# Side-chain changes in a minibinder against a response regulator receiver protein

The target was a response regulator receiver protein from Verrucomicrobiota, possibly a single domain of it: MTETKTNCSHPVKNSGALIYVVDDEPMLLELATVILEPQGHNIKSFRDPEVALQTYAKANPKPAVLITDYAMHTMNGMELIEQFRRIDPNQKILLVSGTVGEDIFQNAPAKPDHFLAKPYQASELIDVVASLLKQQPR

The starting design was a 76-residue minibinder: GTSFKVYVIENNRVRQIPAKKYTVEEDGDYYVVTIDFKPKSDDYSFFVLRKYLDEDGVEVARAYELKKDNRLEILQ

Backbone model:
Amino acid sequence: MTETKTNCSHPVKNSGALIYVVDDEPMLLELATVILEPQGHNIKSFRDPEVALQTYAKANPKPAVLITDYAMHTMNGMELIEQFRRIDPNQKILLVSGTVGEDIFQNAPAKPDHFLAKPYQASELIDVVASLLKQQPR
Amino acid sequence: GTSFKVYVIENNRVRQIPAKKYTVEEDGDYYVVTIDFKPKSDDYSFFVLRKYLDEDGVEVARAYELKKDNRLEILQ
Repeated sequence: MTETKTNCSHPVKNSGALIYVVDDEPMLLELATVILEPQGHNIKSFRDPEVALQTYAKANPKPAVLITDYAMHTMNGMELIEQFRRIDPNQKILLVSGTVGEDIFQNAPAKPDHFLAKPYQASELIDVVASLLKQQPR
Repeated sequence: GTSFKVYVIENNRVRQIPAKKYTVEEDGDYYVVTIDFKPKSDDYSFFVLRKYLDEDGVEVARAYELKKDNRLEILQ
């Protein structure tokens, strides 16, 4: 009943999930944040996959979902998936790409849990992340 | 440092609002963001994206939603 709000808004960070987003294009990191944080999630963004790996190795807790782009300057997303899965084989991973389709990784040793093609609608990203959060641990 | 960008989500699409369509001013302990942009649809939200670096040098961004309003105060 003390629900009076001023016109001072902060993102609602309640029982939402911690999500890492890795993409060497800054605008795509911004897009993911704008779409996902209003859903209650906490976003940590990385332009550099090596920084993402170092941060992930030390993180406690680990993110519930890791979102990575496929085509990055220094490391493609499949390489990054392999390295994250060496740290935690159960990490839930969403691969996003505008250059390759889902068939490129069907025989890969470290597959993402879901794939999302660019360009995507806000609802598509929201729904895929929600689906990943509801899945049982790997 | 902190920086601001403003976006609108309208009809399930996200677009950045041009910088000339909003202002960011400091008023006491607050940043005050004022948006001068009229979306085409009644079904929209503005999002103010604030970016800074955390202790590990990792870029952190926070999105502040603005529903049915064009003025937002963000505590520094």

The site centred on a target helix bearing L31, V34 and I35, the acidic E30 and E37, and P38. It was flanked by the loop at C8 to P11 and the segment from Q121 to S123. The binder met it mainly with its β-strands.

All structures and binding effects described here came from computation, with no experimental measurement. Each variant was compared with the baseline, the best design up to that point.

## E65->W

E65->W was computed to be unfavorable. The binder's E65, on strand 6, had only grazed target S9 and P38, and with tryptophan the model found no reliable binding arrangement. A bulky ring may fit this edge poorly.

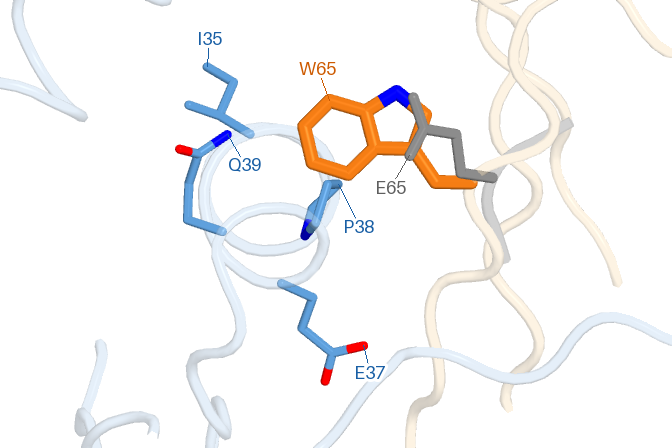
E65->W laid onto the baseline pose near target I35, E37, P38 and Q39, with the old side chain gray, the new one orange and target residues blue. Each close-up shows one of several predicted models, with close polar atoms joined by dashes; the description keeps to bonds found in a majority of the models.

## N12->L

N12->L made the design less likely to bind, by the model. The binder's loop residue N12 had rested against target Q121 and hydrogen-bonded to S123, including its backbone. The variant could not be placed with confidence. Leucine is similar in size but lacks the amide, so the loss of those bonds was the probable cause.

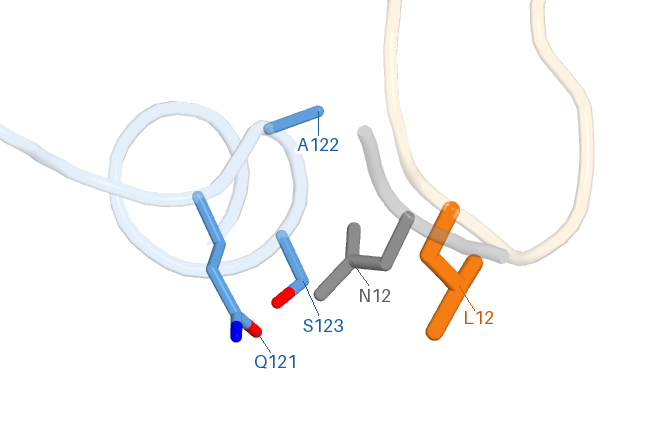
N12->L beside target Q121, A122 and S123.

## E59->H

The E59->H variant ranked lower. On binder strand 6, E59 had made only marginal contact with target S45, yet histidine left the docking uncertain. So faint a contact did not explain the result.

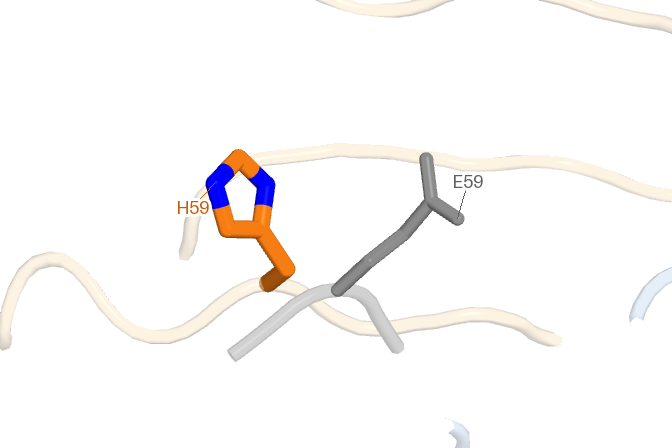
E59->H overlaid on the baseline pose, with no target residue near enough to draw.

## E59->Y

E59->Y was predicted to be damaging. Again, a light touch on target S45 gave way to an ill-defined complex. Both replacements exchanged a carboxylate for a ring, suggesting that the charge or flexibility of glutamate mattered indirectly.

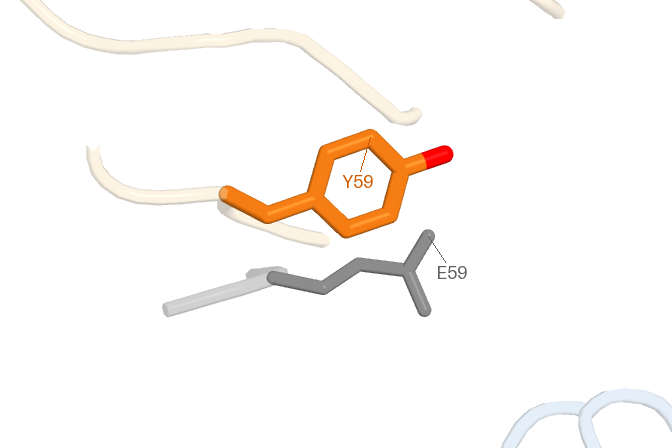
E59->Y superimposed on the baseline pose, with no target residue within drawing range.

## A61->M

With A61->M, the modelled interface improved greatly. From binder strand 6, alanine had reached only target T33, whereas methionine lay against L29, E30 and T33. Its long, flexible, nonpolar side chain probably covered helix surface that a methyl group left exposed.

Elsewhere, binder Y7 gained contact with target M27, while binder D54 lost its salt bridge to target K44 and binder V58 parted from target F46. This variant became the baseline.

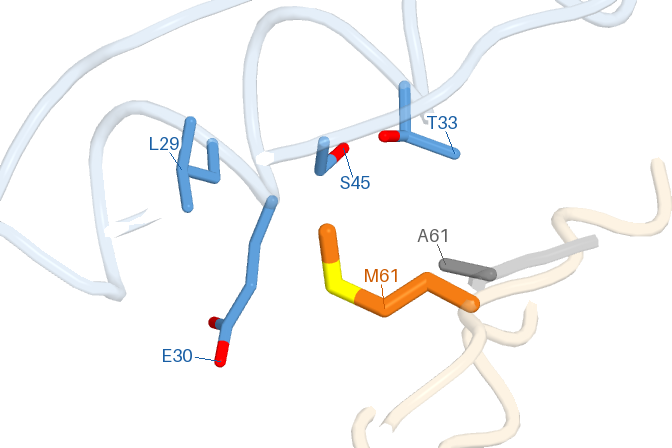
A61->M with target L29, E30, T33 and S45.

## A63->Y

A63->Y was computed to be strongly unfavorable. The binder's A63, also on strand 6, had sat against target T33 and formed a hydrogen bond from its backbone to E37. No dependable complex emerged with tyrosine. A backbone bond requires close approach, which the large ring probably obstructed.

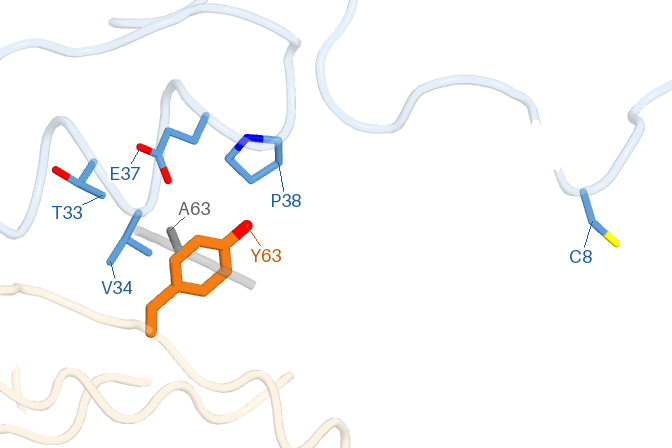
A63->Y among target C8, T33, V34, E37 and P38.

## M61->K

The modelled interface deteriorated sharply with M61->K. Methionine's contacts with target L29, E30 and T33 gave way to an unresolved binding mode. Lysine has comparable reach and could in principle pair with E30, but this patch appeared to prefer nonpolar coverage to a charged tip.

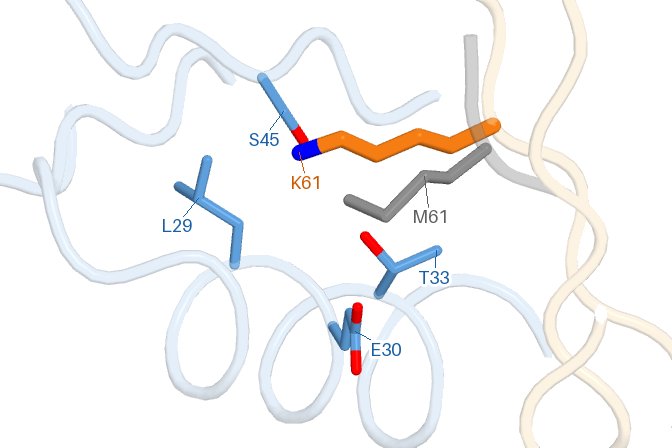
M61->K laid onto the baseline pose beside target L29, E30, T33 and S45.

## L75->E

L75->E was predicted to be tolerated, with essentially no change in rank. Near the binder's C-terminus on strand 7, leucine had no persistent target contact, and glutamate merely brushed target C8. Neither side chain seemed to contribute much, and leucine was retained.

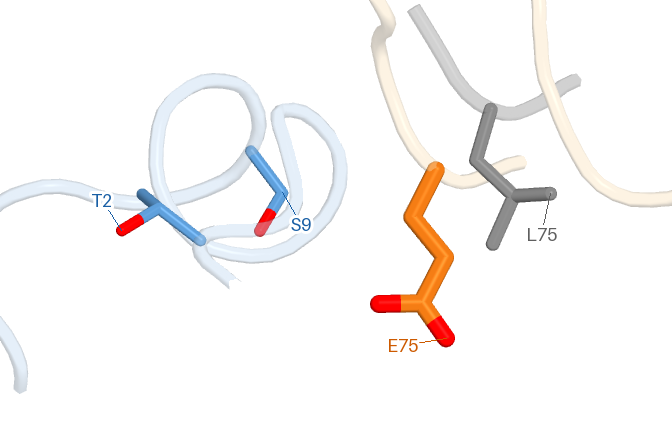
L75->E near target T2 and S9.

## F47->R

F47->R made the design far more likely to bind, by the model. On binder strand 5, phenylalanine had lain against target V34 and P38. Arginine kept both contacts and added a hydrogen bond to the backbone of V34. Its aliphatic stem can cover nonpolar surface while its guanidinium group donates to a carbonyl, a combination that plausibly explained the gain.

Binder E65 also settled against target P38, and binder Y7 lost its contact with target M27. The new baseline carried both M61 and R47.

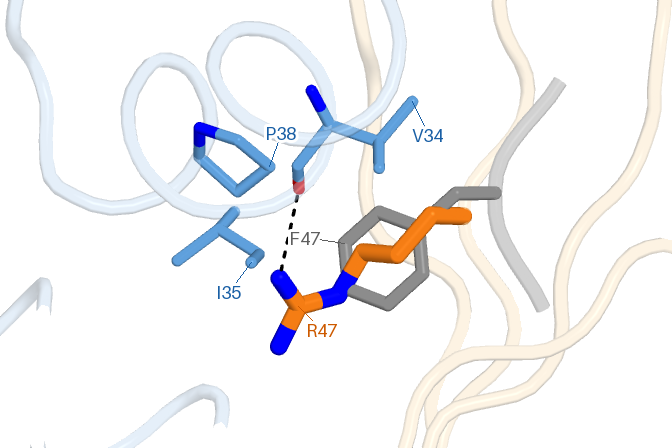
F47->R with target V34, I35 and P38.

## L75->E in the R47 background

On this baseline, L75->E ranked about level. The backbone of binder L75 now hydrogen-bonded to target S9, and glutamate kept no lasting contact. That peripheral bond therefore seemed dispensable. The change was not carried forward.

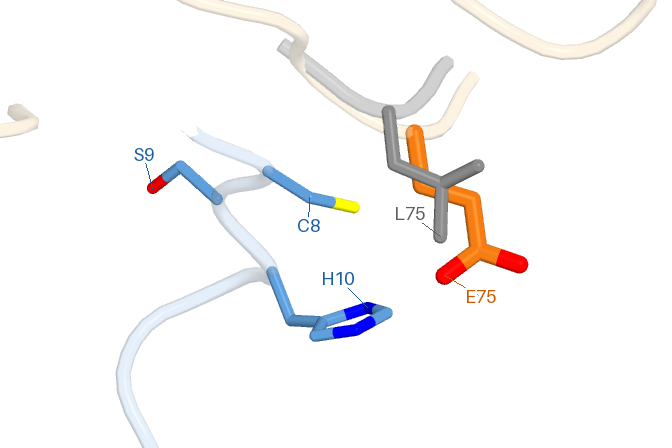
L75->E beside target C8, S9 and H10.

## V14->I

V14->I was predicted to be severely damaging. On binder strand 2, both valine and isoleucine contacted target L31 and I35, but the variant sat differently on the target. The unchanged partners offered no direct explanation. One possibility is that this hydrophobic spot was already filled, so that even one extra carbon displaced the binder.

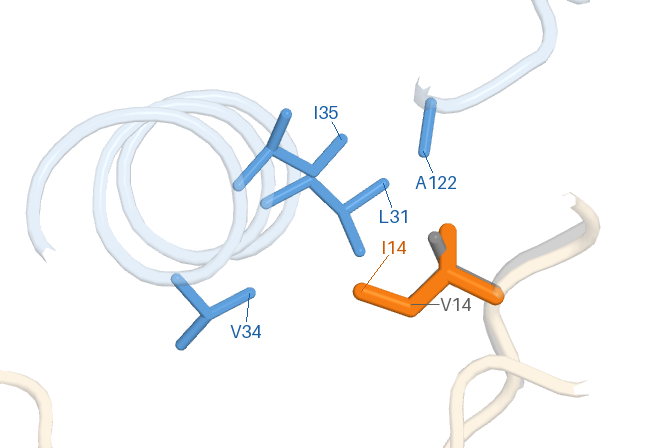
V14->I among target L31, V34, I35 and A122.

## N70->T

N70->T was computed to be neutral. Neither polar residue engaged the target consistently from this binder loop. The binder moved without an appreciable effect on rank, and the baseline stood.

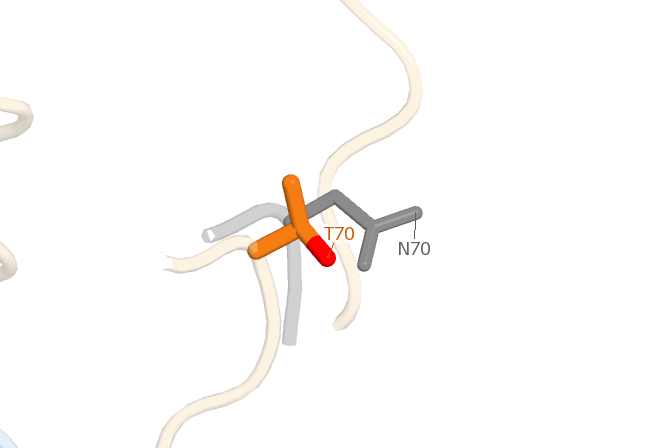
N70->T, with no target residue close enough to show.

## E65->H

The E65->H variant ranked far lower. Binder E65 had been resting against target P38, whereas histidine made only glancing contact and the binder was repositioned. Together with the tryptophan result, this suggested that the position suited a flexible acid better than an aromatic ring, although shape and charge were not tested separately.

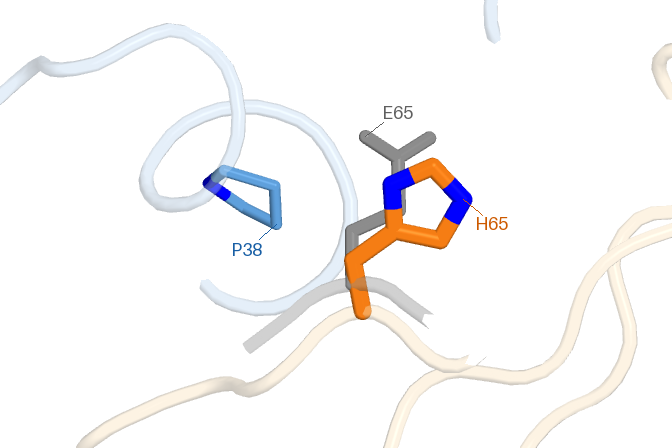
E65->H next to target P38.

## Q16->L

With Q16->L, the modelled interface deteriorated markedly. Glutamine on binder strand 2 had just reached target M27, while leucine held no regular contact and the binding orientation changed. Placing a hydrophobic residue near a methionine thus produced no new packing. The faint contact lost did not account for the size of the effect.

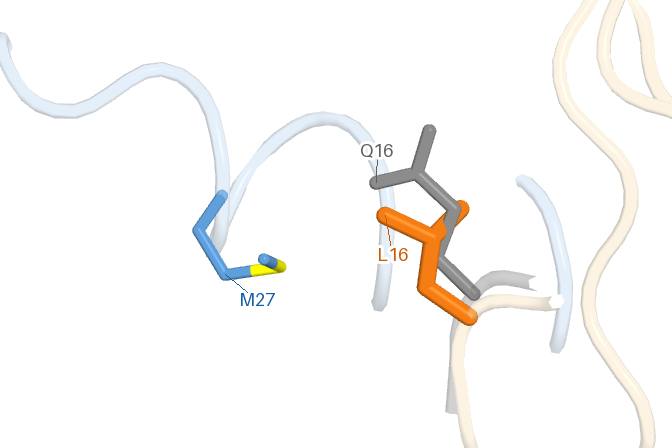
Q16->L near target M27.

## E55->D

E55->D was predicted to be tolerated, ranking alongside the baseline. It shortened an acidic side chain in a binder loop that had no sustained target contact before or after. The binder shifted and its Y7 regained target M27, with no evident benefit. Glutamate was kept.

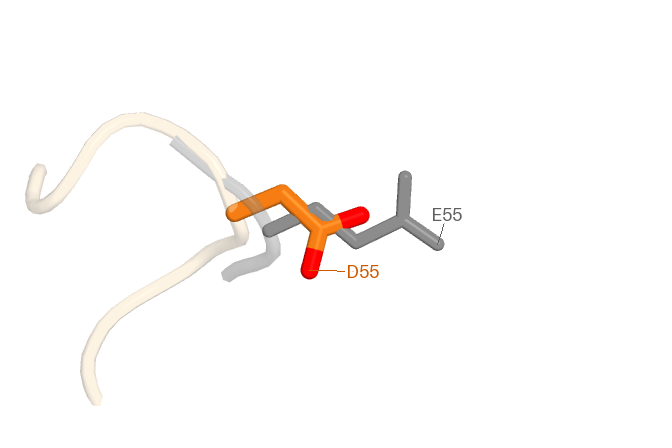
E55->D, with no target residue near enough to appear.

## Y64->S

Y64->S left the design about as likely to bind, by the model. On binder strand 6, tyrosine had leaned against target S9, and serine hydrogen-bonded to it instead. Binder Y7 again picked up target M27. The new interactions may have offset the loss of the ring, and the change was not adopted.

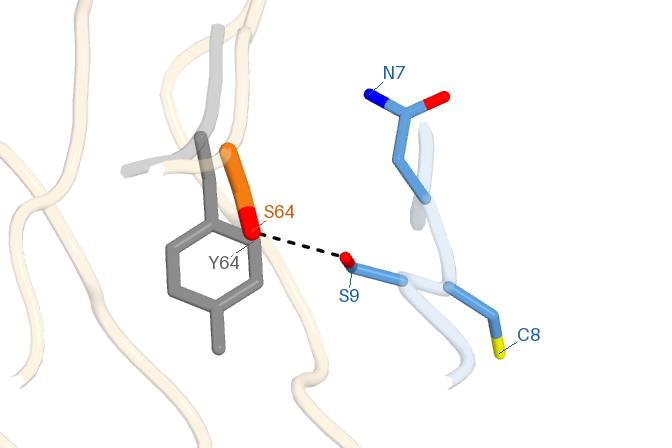
Y64->S with target N7, C8 and S9.

## The final design

The best design combined A61->M and F47->R. It ranked far above the start, and its interface was predicted with confidence.

Its sequence was: GTSFKVYVIENNRVRQIPAKKYTVEEDGDYYVVTIDFKPKSDDYSFRVLRKYLDEDGVEVMRAYELKKDNRLEILQ

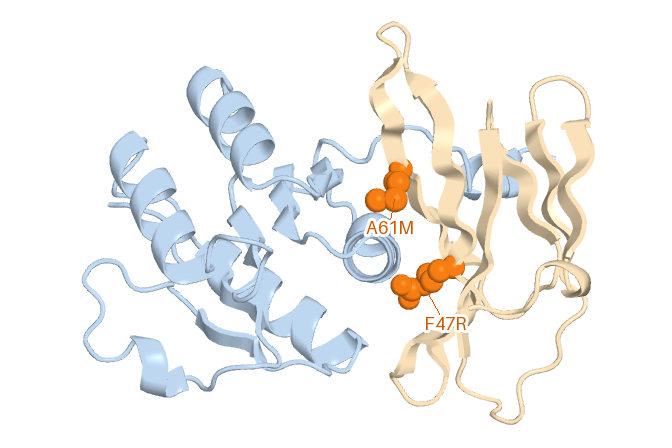
The whole final complex, with the target pale blue, the binder pale orange and the side chains that differ from the start as orange spheres.

## What the predictions favor on this target

The predictions favored close coverage of the target helix from L29 to P38, with a different side chain for each part. Binder position 61 did best with a long, uncharged methionine over target L29, E30 and T33. Position 47 did best with arginine, which both covered target V34 and P38 and bonded to the helix backbone. Small residues were preferred where the fit appeared tight: alanine at binder 63, against target T33, V34 and E37, and valine at binder 14, against target L31 and I35.

Polar contacts surrounded this core. Binder position 12 favored asparagine, which in the final model hydrogen-bonded to target Q121 and S123 and, through its backbone, to A122. Binder K5 and K51 formed salt bridges with target E30, binder Y7 hydrogen-bonded to it, and binder R62 paired with target E37. Nonpolar contact came from binder L49 on the central helix and binder I9 on target A122. These last six positions were never varied, so their importance was inferred from contacts alone.

The predictions argued against extra bulk at binder positions 14 and 63, lysine at 61, leucine at 12 or 16, and aromatic rings in place of the glutamates at 59 and 65. Sparse contact did not guarantee that a position was free to change, as 16 and 59 showed. The changes tried at binder 55, 64, 70 and 75 were tolerated but offered no predicted advantage.